Engineer: The target is a BRCT domain-containing protein, with this sequence: MEELHFVYINANGRIGVHSIQSISYSENHIQGICKNTDRIKTFRKDRILKQYDSPEQAIQECTSFLPENYSHLTKQSGPKKNTFDVCFTGFKKADKERLVDKANEQGLTVRTSVTQSLQMLCCGYNAGPSKVSAARMKGTIIIDEPGFIHFLETGEIPDE

The starting design is a 93-residue minibinder: MSWDELERRLESFIRDFEPRVRREMRRLFREIRRARGRREGERLLRRMINYMDDELDNPAIGIRGRPPTDRELRIARARARLLFYKIRRAIRQ

In silico complex, binder last:
Amino acid sequence: MEELHFVYINANGRIGVHSIQSISYSENHIQGICKNTDRIKTFRKDRILKQYDSPEQAIQECTSFLPENYSHLTKQSGPKKNTFDVCFTGFKKADKERLVDKANEQGLTVRTSVTQSLQMLCCGYNAGPSKVSAARMKGTIIIDEPGFIHFLETGEIPDE
Amino acid sequence: MSWDELERRLESFIRDFEPRVRREMRRLFREIRRARGRREGERLLRRMINYMDDELDNPAIGIRGRPPTDRELRIARARARLLFYKIRRAIRQ
């Protein structure tokens, strides 16, 4: 049965060693059963820093990898807080203020621009084309007002 | 929001996770629901949040057997954040 031993950096910037078996490959990910825990885990291929012939070699060399050299692979390029960022575009002033109040009441963080860390762009009638284009380029969730209200009330996000 | 409604939201959120993740999330939720006081409840919620953050960093998708897309991860993180906020409010009431 094929085994893989490697040094990996997670989204939080922590570097560690993994040994997996029962490996499944996809375009951008590797999935396998961790030998230490018998838990299935999915790993991004671009976060595998180096593969080794044995877990002992990986452990020995793990400390030579510095997280600051791999900041482009971690969430640390965005806000360090565990926040949920939403931006509203294309609403009349009073409607936007009402939606911002609802977002704040639910503990969301309102932003004025589409940053890399933005999780949701809520679009009204006159949504700005540059904001919508930026959101699509970054893979940001795009939602209309009814969908946003439904999300706040139920926790569900419409398909699409 | 009642604890029964929160439980239904939890079940909807974890539906597509593997059985191990669903069991652990249910266990932590029950412990939070039974917590004797705000401080214990918030400590247990922090454990639940940290557990889910780790799972979303290295996700497994149950019987579907494929890695999630970046969009699916963004959706899961959004749903988790709102759920945890509502649980925190219930603890503090």

Where does it sit?

Analyst: Its fourth helix lies across target F84, I141, F151, L152 and I157, a hydrophobic patch with a polar rim. Helix 1 reaches target E153 to E156, while helix 3 and the following loop approach target A11, R14 and T42. All structures and outcomes here are model predictions, untested by experiment.

Engineer: Take the starting design as the template, the best so far. What do R20V in helix 2 and R79L in helix 4 do?

Analyst: They are predicted to diminish binding. In the template, R20 rests against target R39, and R79 hydrogen-bonds to the backbone of target G155. Leucine's side chain cannot make that bond, but the candidate has no reliable pose, and either mutation could be responsible.

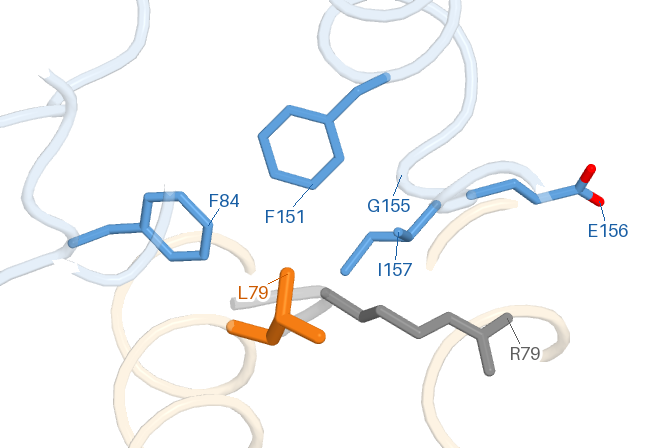
R79L near target F151, G155 and I157, with the old side chain gray, the new one orange and target residues blue. Only one of the repeated predictions is pictured each time, with dashes for its possible hydrogen bonds; the text goes by what most predictions agree on, which may be fewer bonds.

Engineer: What about R71V with R74K, both in helix 4?

Analyst: The pair scores below the template. R71 only grazes the target, whereas R74 lies against target G139 and hydrogen-bonds to the backbone of target K138. Lysine keeps the charge but lacks arginine's reach and flat guanidinium group. That may matter, though no dependable pose shows it.

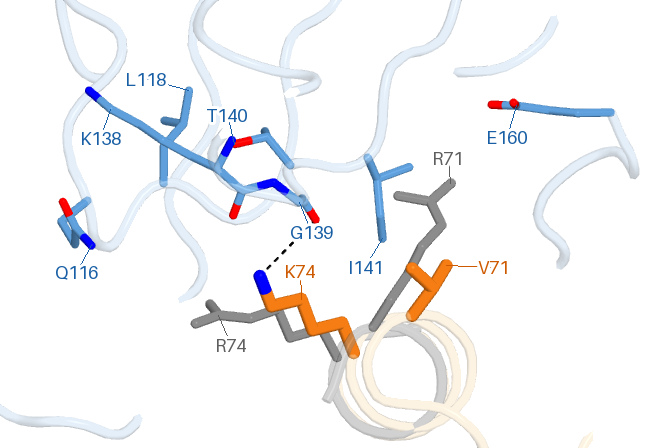
R71V and R74K near target K138, G139, I141 and E160.

Engineer: And R79Y alone?

Analyst: Predicted affinity decreases sharply, and the binder's placement becomes uncertain. I infer that a rigid ring cannot replace the flexible arginine donating a hydrogen bond to target G155. The earlier leucine result fits that reading.

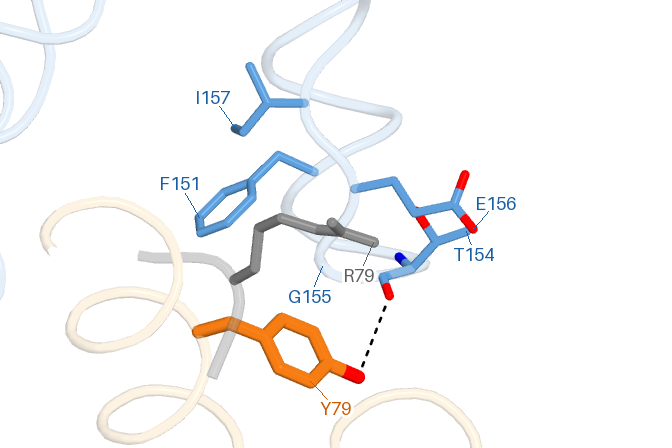
R79Y near target G155, E156 and I157.

Engineer: How does R9K in helix 1 fare with P68K in the loop before helix 4?

Analyst: That is a large predicted loss. R9 bonds to the backbone of target E153 and leans on target T154, while P68 has no lasting contact. Lysine might serve poorly at position 9, or losing proline might loosen the loop. No convincing pose emerges to settle it.

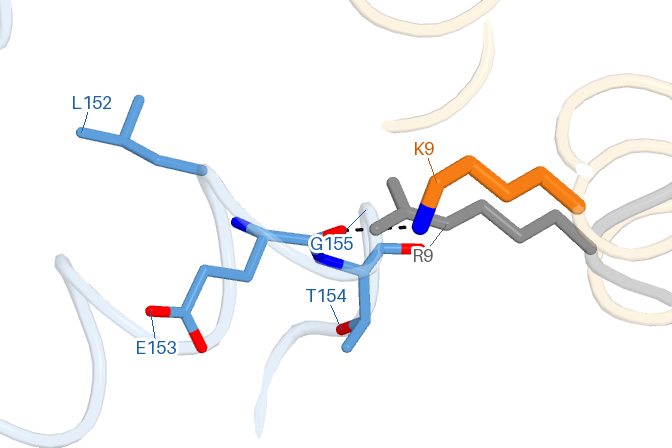
R9K near target E153 and T154.

Engineer: Suppose we combine D54E in helix 3 with K86F in helix 4.

Analyst: The candidate is predicted to bind much more weakly, with no trustworthy pose. D54 forms a salt bridge with target R14, which a longer acid could misalign. K86 hydrogen-bonds to target Q106, which phenylalanine cannot do. Their effects can't be separated.

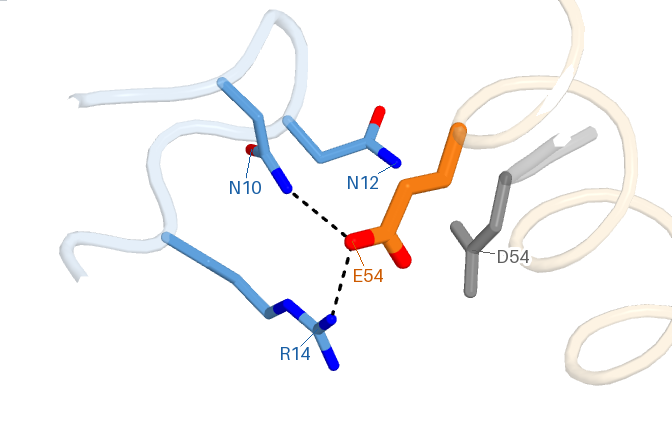
D54E near target N10, N12 and R14.

Engineer: What does N58D do, at the end of helix 3?

Analyst: Predicted affinity is essentially unchanged. Asparagine merely brushes the target, while aspartate settles against target K41, a suitable neighbor for an acid. Binder P59 loses a backbone hydrogen bond to target T42, so the changes may cancel. The template keeps N58.

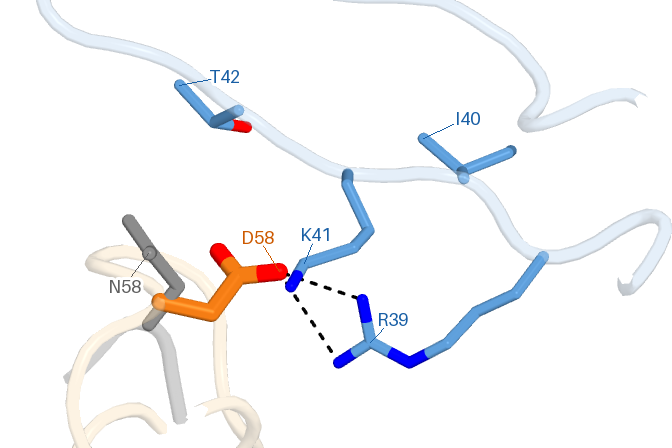
N58D near target K41 and T42, with the old binder laid onto the new pose.

Engineer: How about P59A in the loop and R77D in helix 4?

Analyst: They are predicted to boost binding, and both enter the template. Like proline, A59 touches and hydrogen-bonds to target T42, and it adds contact with target H29. R77 sits near the like-charged target K75, whereas D77 just skims target Q119. Binder D53, D54 and D57 gain salt bridges to target K80, K75 and R44, respectively. Relieved repulsion is plausible, but neither mutation is isolated.

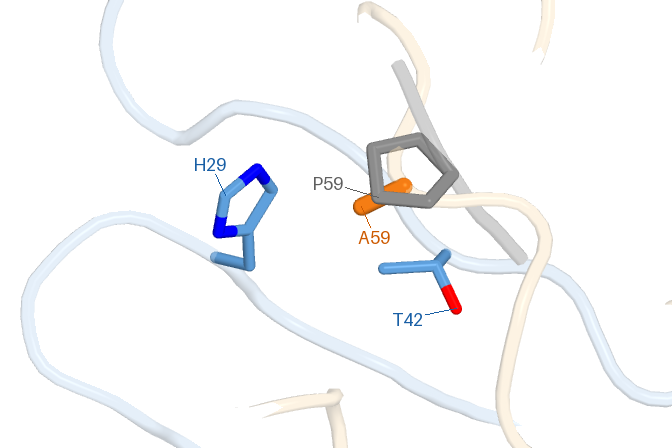
P59A near target H29 and T42, with the old binder laid onto the new pose.

Engineer: What happens with Y85L, further along helix 4?

Analyst: It brings a large predicted gain and is carried forward. Tyrosine bonds to the backbone of target E105 and lies against target Q106 and G107, while leucine touches this area only lightly. However, binder I49 and R81 gain packing on target N82, and R81 gains a backbone hydrogen bond there. The smaller, nonpolar side chain may let the binder seat better.

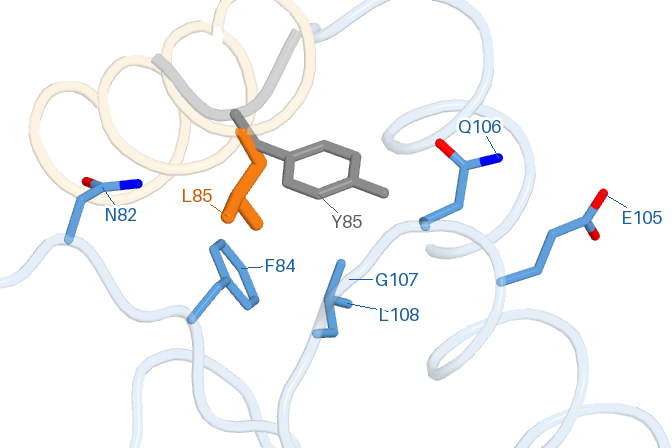
Y85L near target N82, E105, Q106 and G107.

Engineer: And L82E, one turn back?

Analyst: Predicted affinity decreases. Leucine nestles against target F151 and L152. Glutamate still reaches F151 and meets target F84, but loses L152. Putting a carboxylate against these hydrophobic groups probably costs hydration without supplying a charged partner.

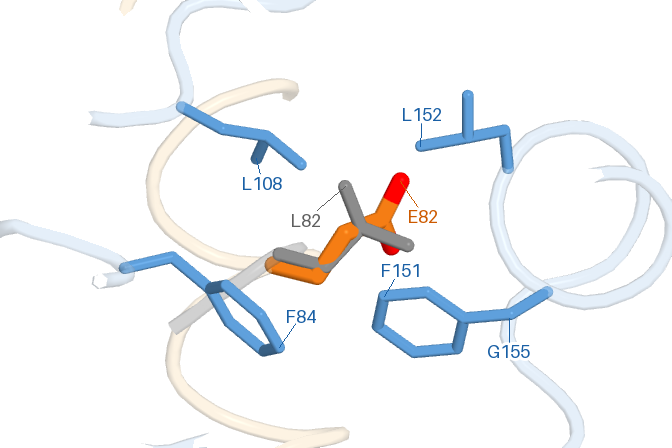
L82E near target F84, F151 and L152.

Engineer: What about D53R in helix 3 with L73Y in helix 4?

Analyst: This candidate scores above the template and replaces it. D53's salt bridges to target K75 and K80 disappear, and R53 only brushes target K81 and N82. L73 grazes target H29, while Y73 has no persistent contact. The mutated residues' contacts don't explain the gain. It may be indirect, since binder R71 now pairs with target E160 and binder R79 rests on target I157.

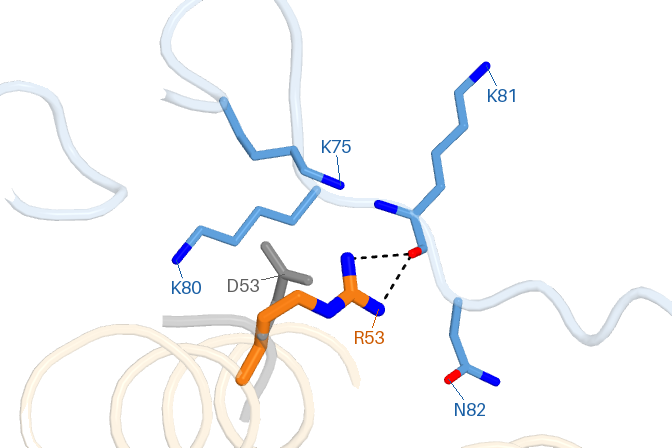
D53R near target K75, K80, K81 and N82.

Engineer: Do the loop mutations A60L and P68A change anything?

Analyst: The candidate scores about level with the template and is not kept. Position 60 stays clear of the target with either residue, and A68 adds only a glancing touch on target H29. Proline therefore seems dispensable at position 68 in this setting.

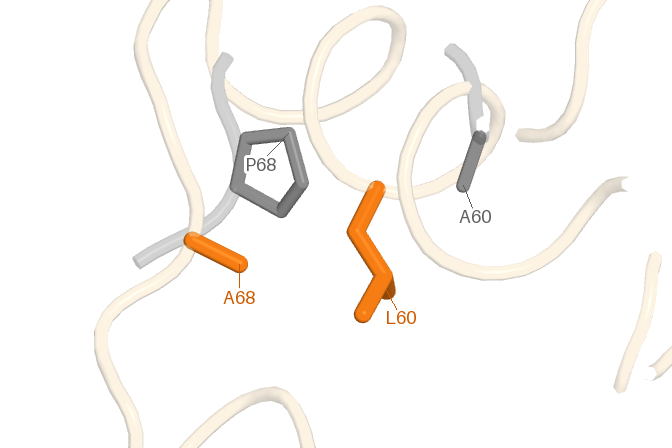
A60L and P68A, with the old binder laid onto the new pose and no target residue close enough to draw.

Engineer: What does K86Y do?

Analyst: Predicted binding holds steady, so K86 stays. In this template, lysine hydrogen-bonds to target Q106 and the backbone of target L152. Tyrosine keeps the L152 bond and packs against Q106 instead, apparently an even trade.

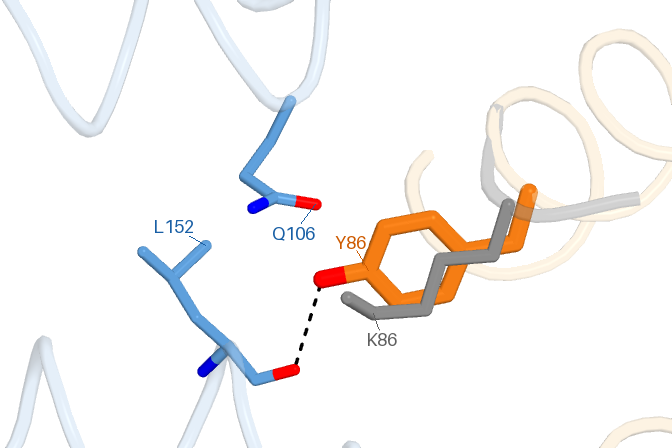
K86Y near target Q106 and L152.

Engineer: And K86W?

Analyst: There is no clear predicted gain or loss, and the template stands. Tryptophan keeps the bond to target Q106 and exchanges the L152 bond for packing on target T154. Lysine, tyrosine and tryptophan can all donate hydrogen bonds, unlike phenylalanine, though that earlier candidate had another mutation and a different template.

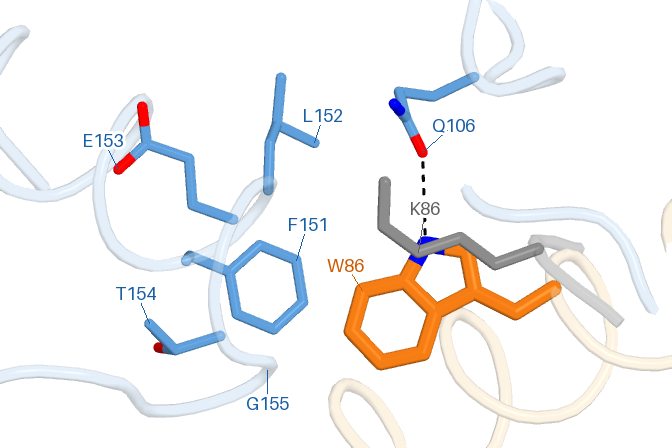
K86W near target Q106, L152 and T154.

Engineer: How does G62R in the loop do with D77R, which restores the original arginine?

Analyst: The pair is predicted to bind more weakly. G62 has no steady contact, and R62 only skims target I40. R77 gives up aspartate's light touch on target Q119, while binder R81 and F84 lose their hold on target N82. Added positive charge or lost glycine flexibility could be responsible.

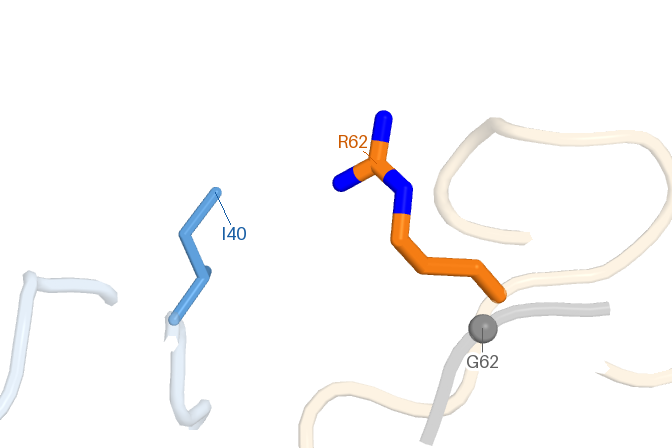
G62R near target I40.

Engineer: What about R81E, in the middle of helix 4?

Analyst: It is predicted to diminish binding. Arginine lies against target N82, F84 and Q119 and makes backbone hydrogen bonds with target N82 and T83. Glutamate retains only the F84 contact, presumably because it is shorter and its carboxylate cannot donate to backbone carbonyls.

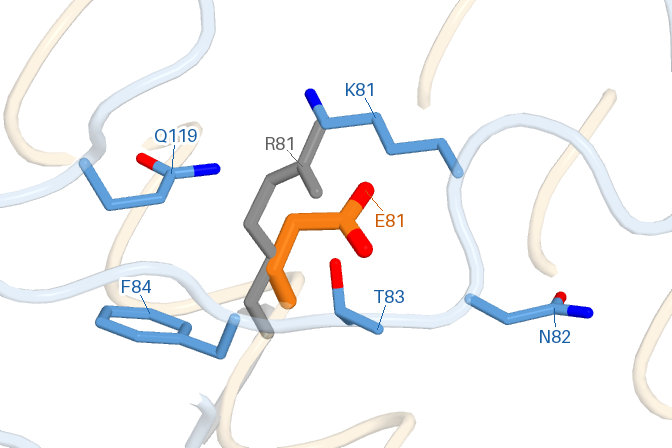
R81E near target N82, T83, F84 and Q119.

Engineer: And I61L in the loop with L85H?

Analyst: That candidate scores far below the template. L61 gains a backbone hydrogen bond to target T42, which isoleucine only brushes. H85 presses on target G107 where leucine sits lightly, and binder R81 and F84 lose contacts with target N82. This echoes tyrosine at position 85, suggesting a polar ring seats poorly there, although I61L may contribute.

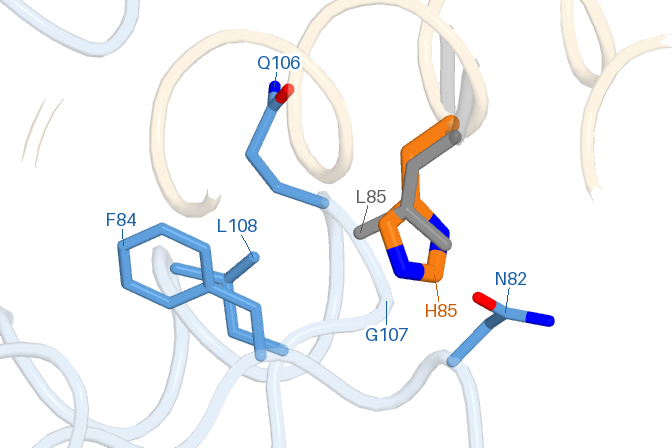
L85H near target N82, Q106 and G107.

Engineer: Which design is best overall?

Analyst: The one carrying D53R, P59A, L73Y, R77D and Y85L. It is predicted to bind much more tightly than the start, with a confidently modelled interface. Its sequence is: MSWDELERRLESFIRDFEPRVRREMRRLFREIRRARGRREGERLLRRMINYMRDELDNAAIGIRGRPPTDREYRIADARARLLFLKIRRAIRQ

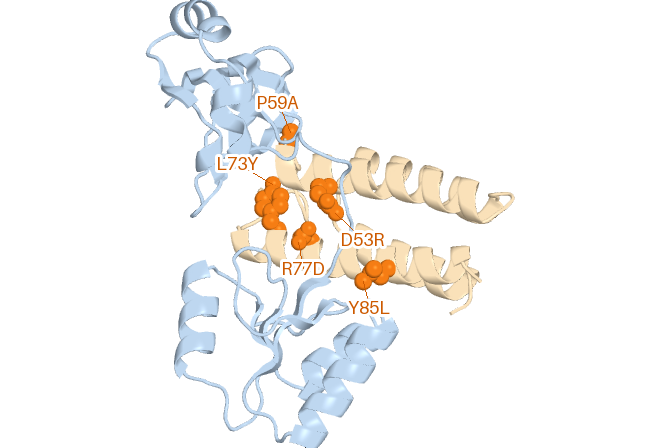
The final complex, with the target pale blue, the binder pale orange and side chains differing from the start as orange spheres.

Engineer: So what does this target want from a binder?

Analyst: The predictions favor a helix with nonpolar residues at the center: binder I75, A78 and L82 cover target I157, F84, F151 and L152. Around them, arginines reach the target's backbone, R79 at G155 and R81 at N82 and T83. Binder R9 and R74 do likewise, though the evidence for keeping them comes from paired mutations. Position 85 does best with leucine, and position 86 accepts lysine or an aromatic hydrogen-bond donor.

The predictions argue against acids at binder positions 81 and 82, tyrosine at 79 and 85 and, less certainly, histidine at 85 or arginine at 77. They also caution against judging a residue by its own contacts, since one that touches less can leave its neighbors better placed.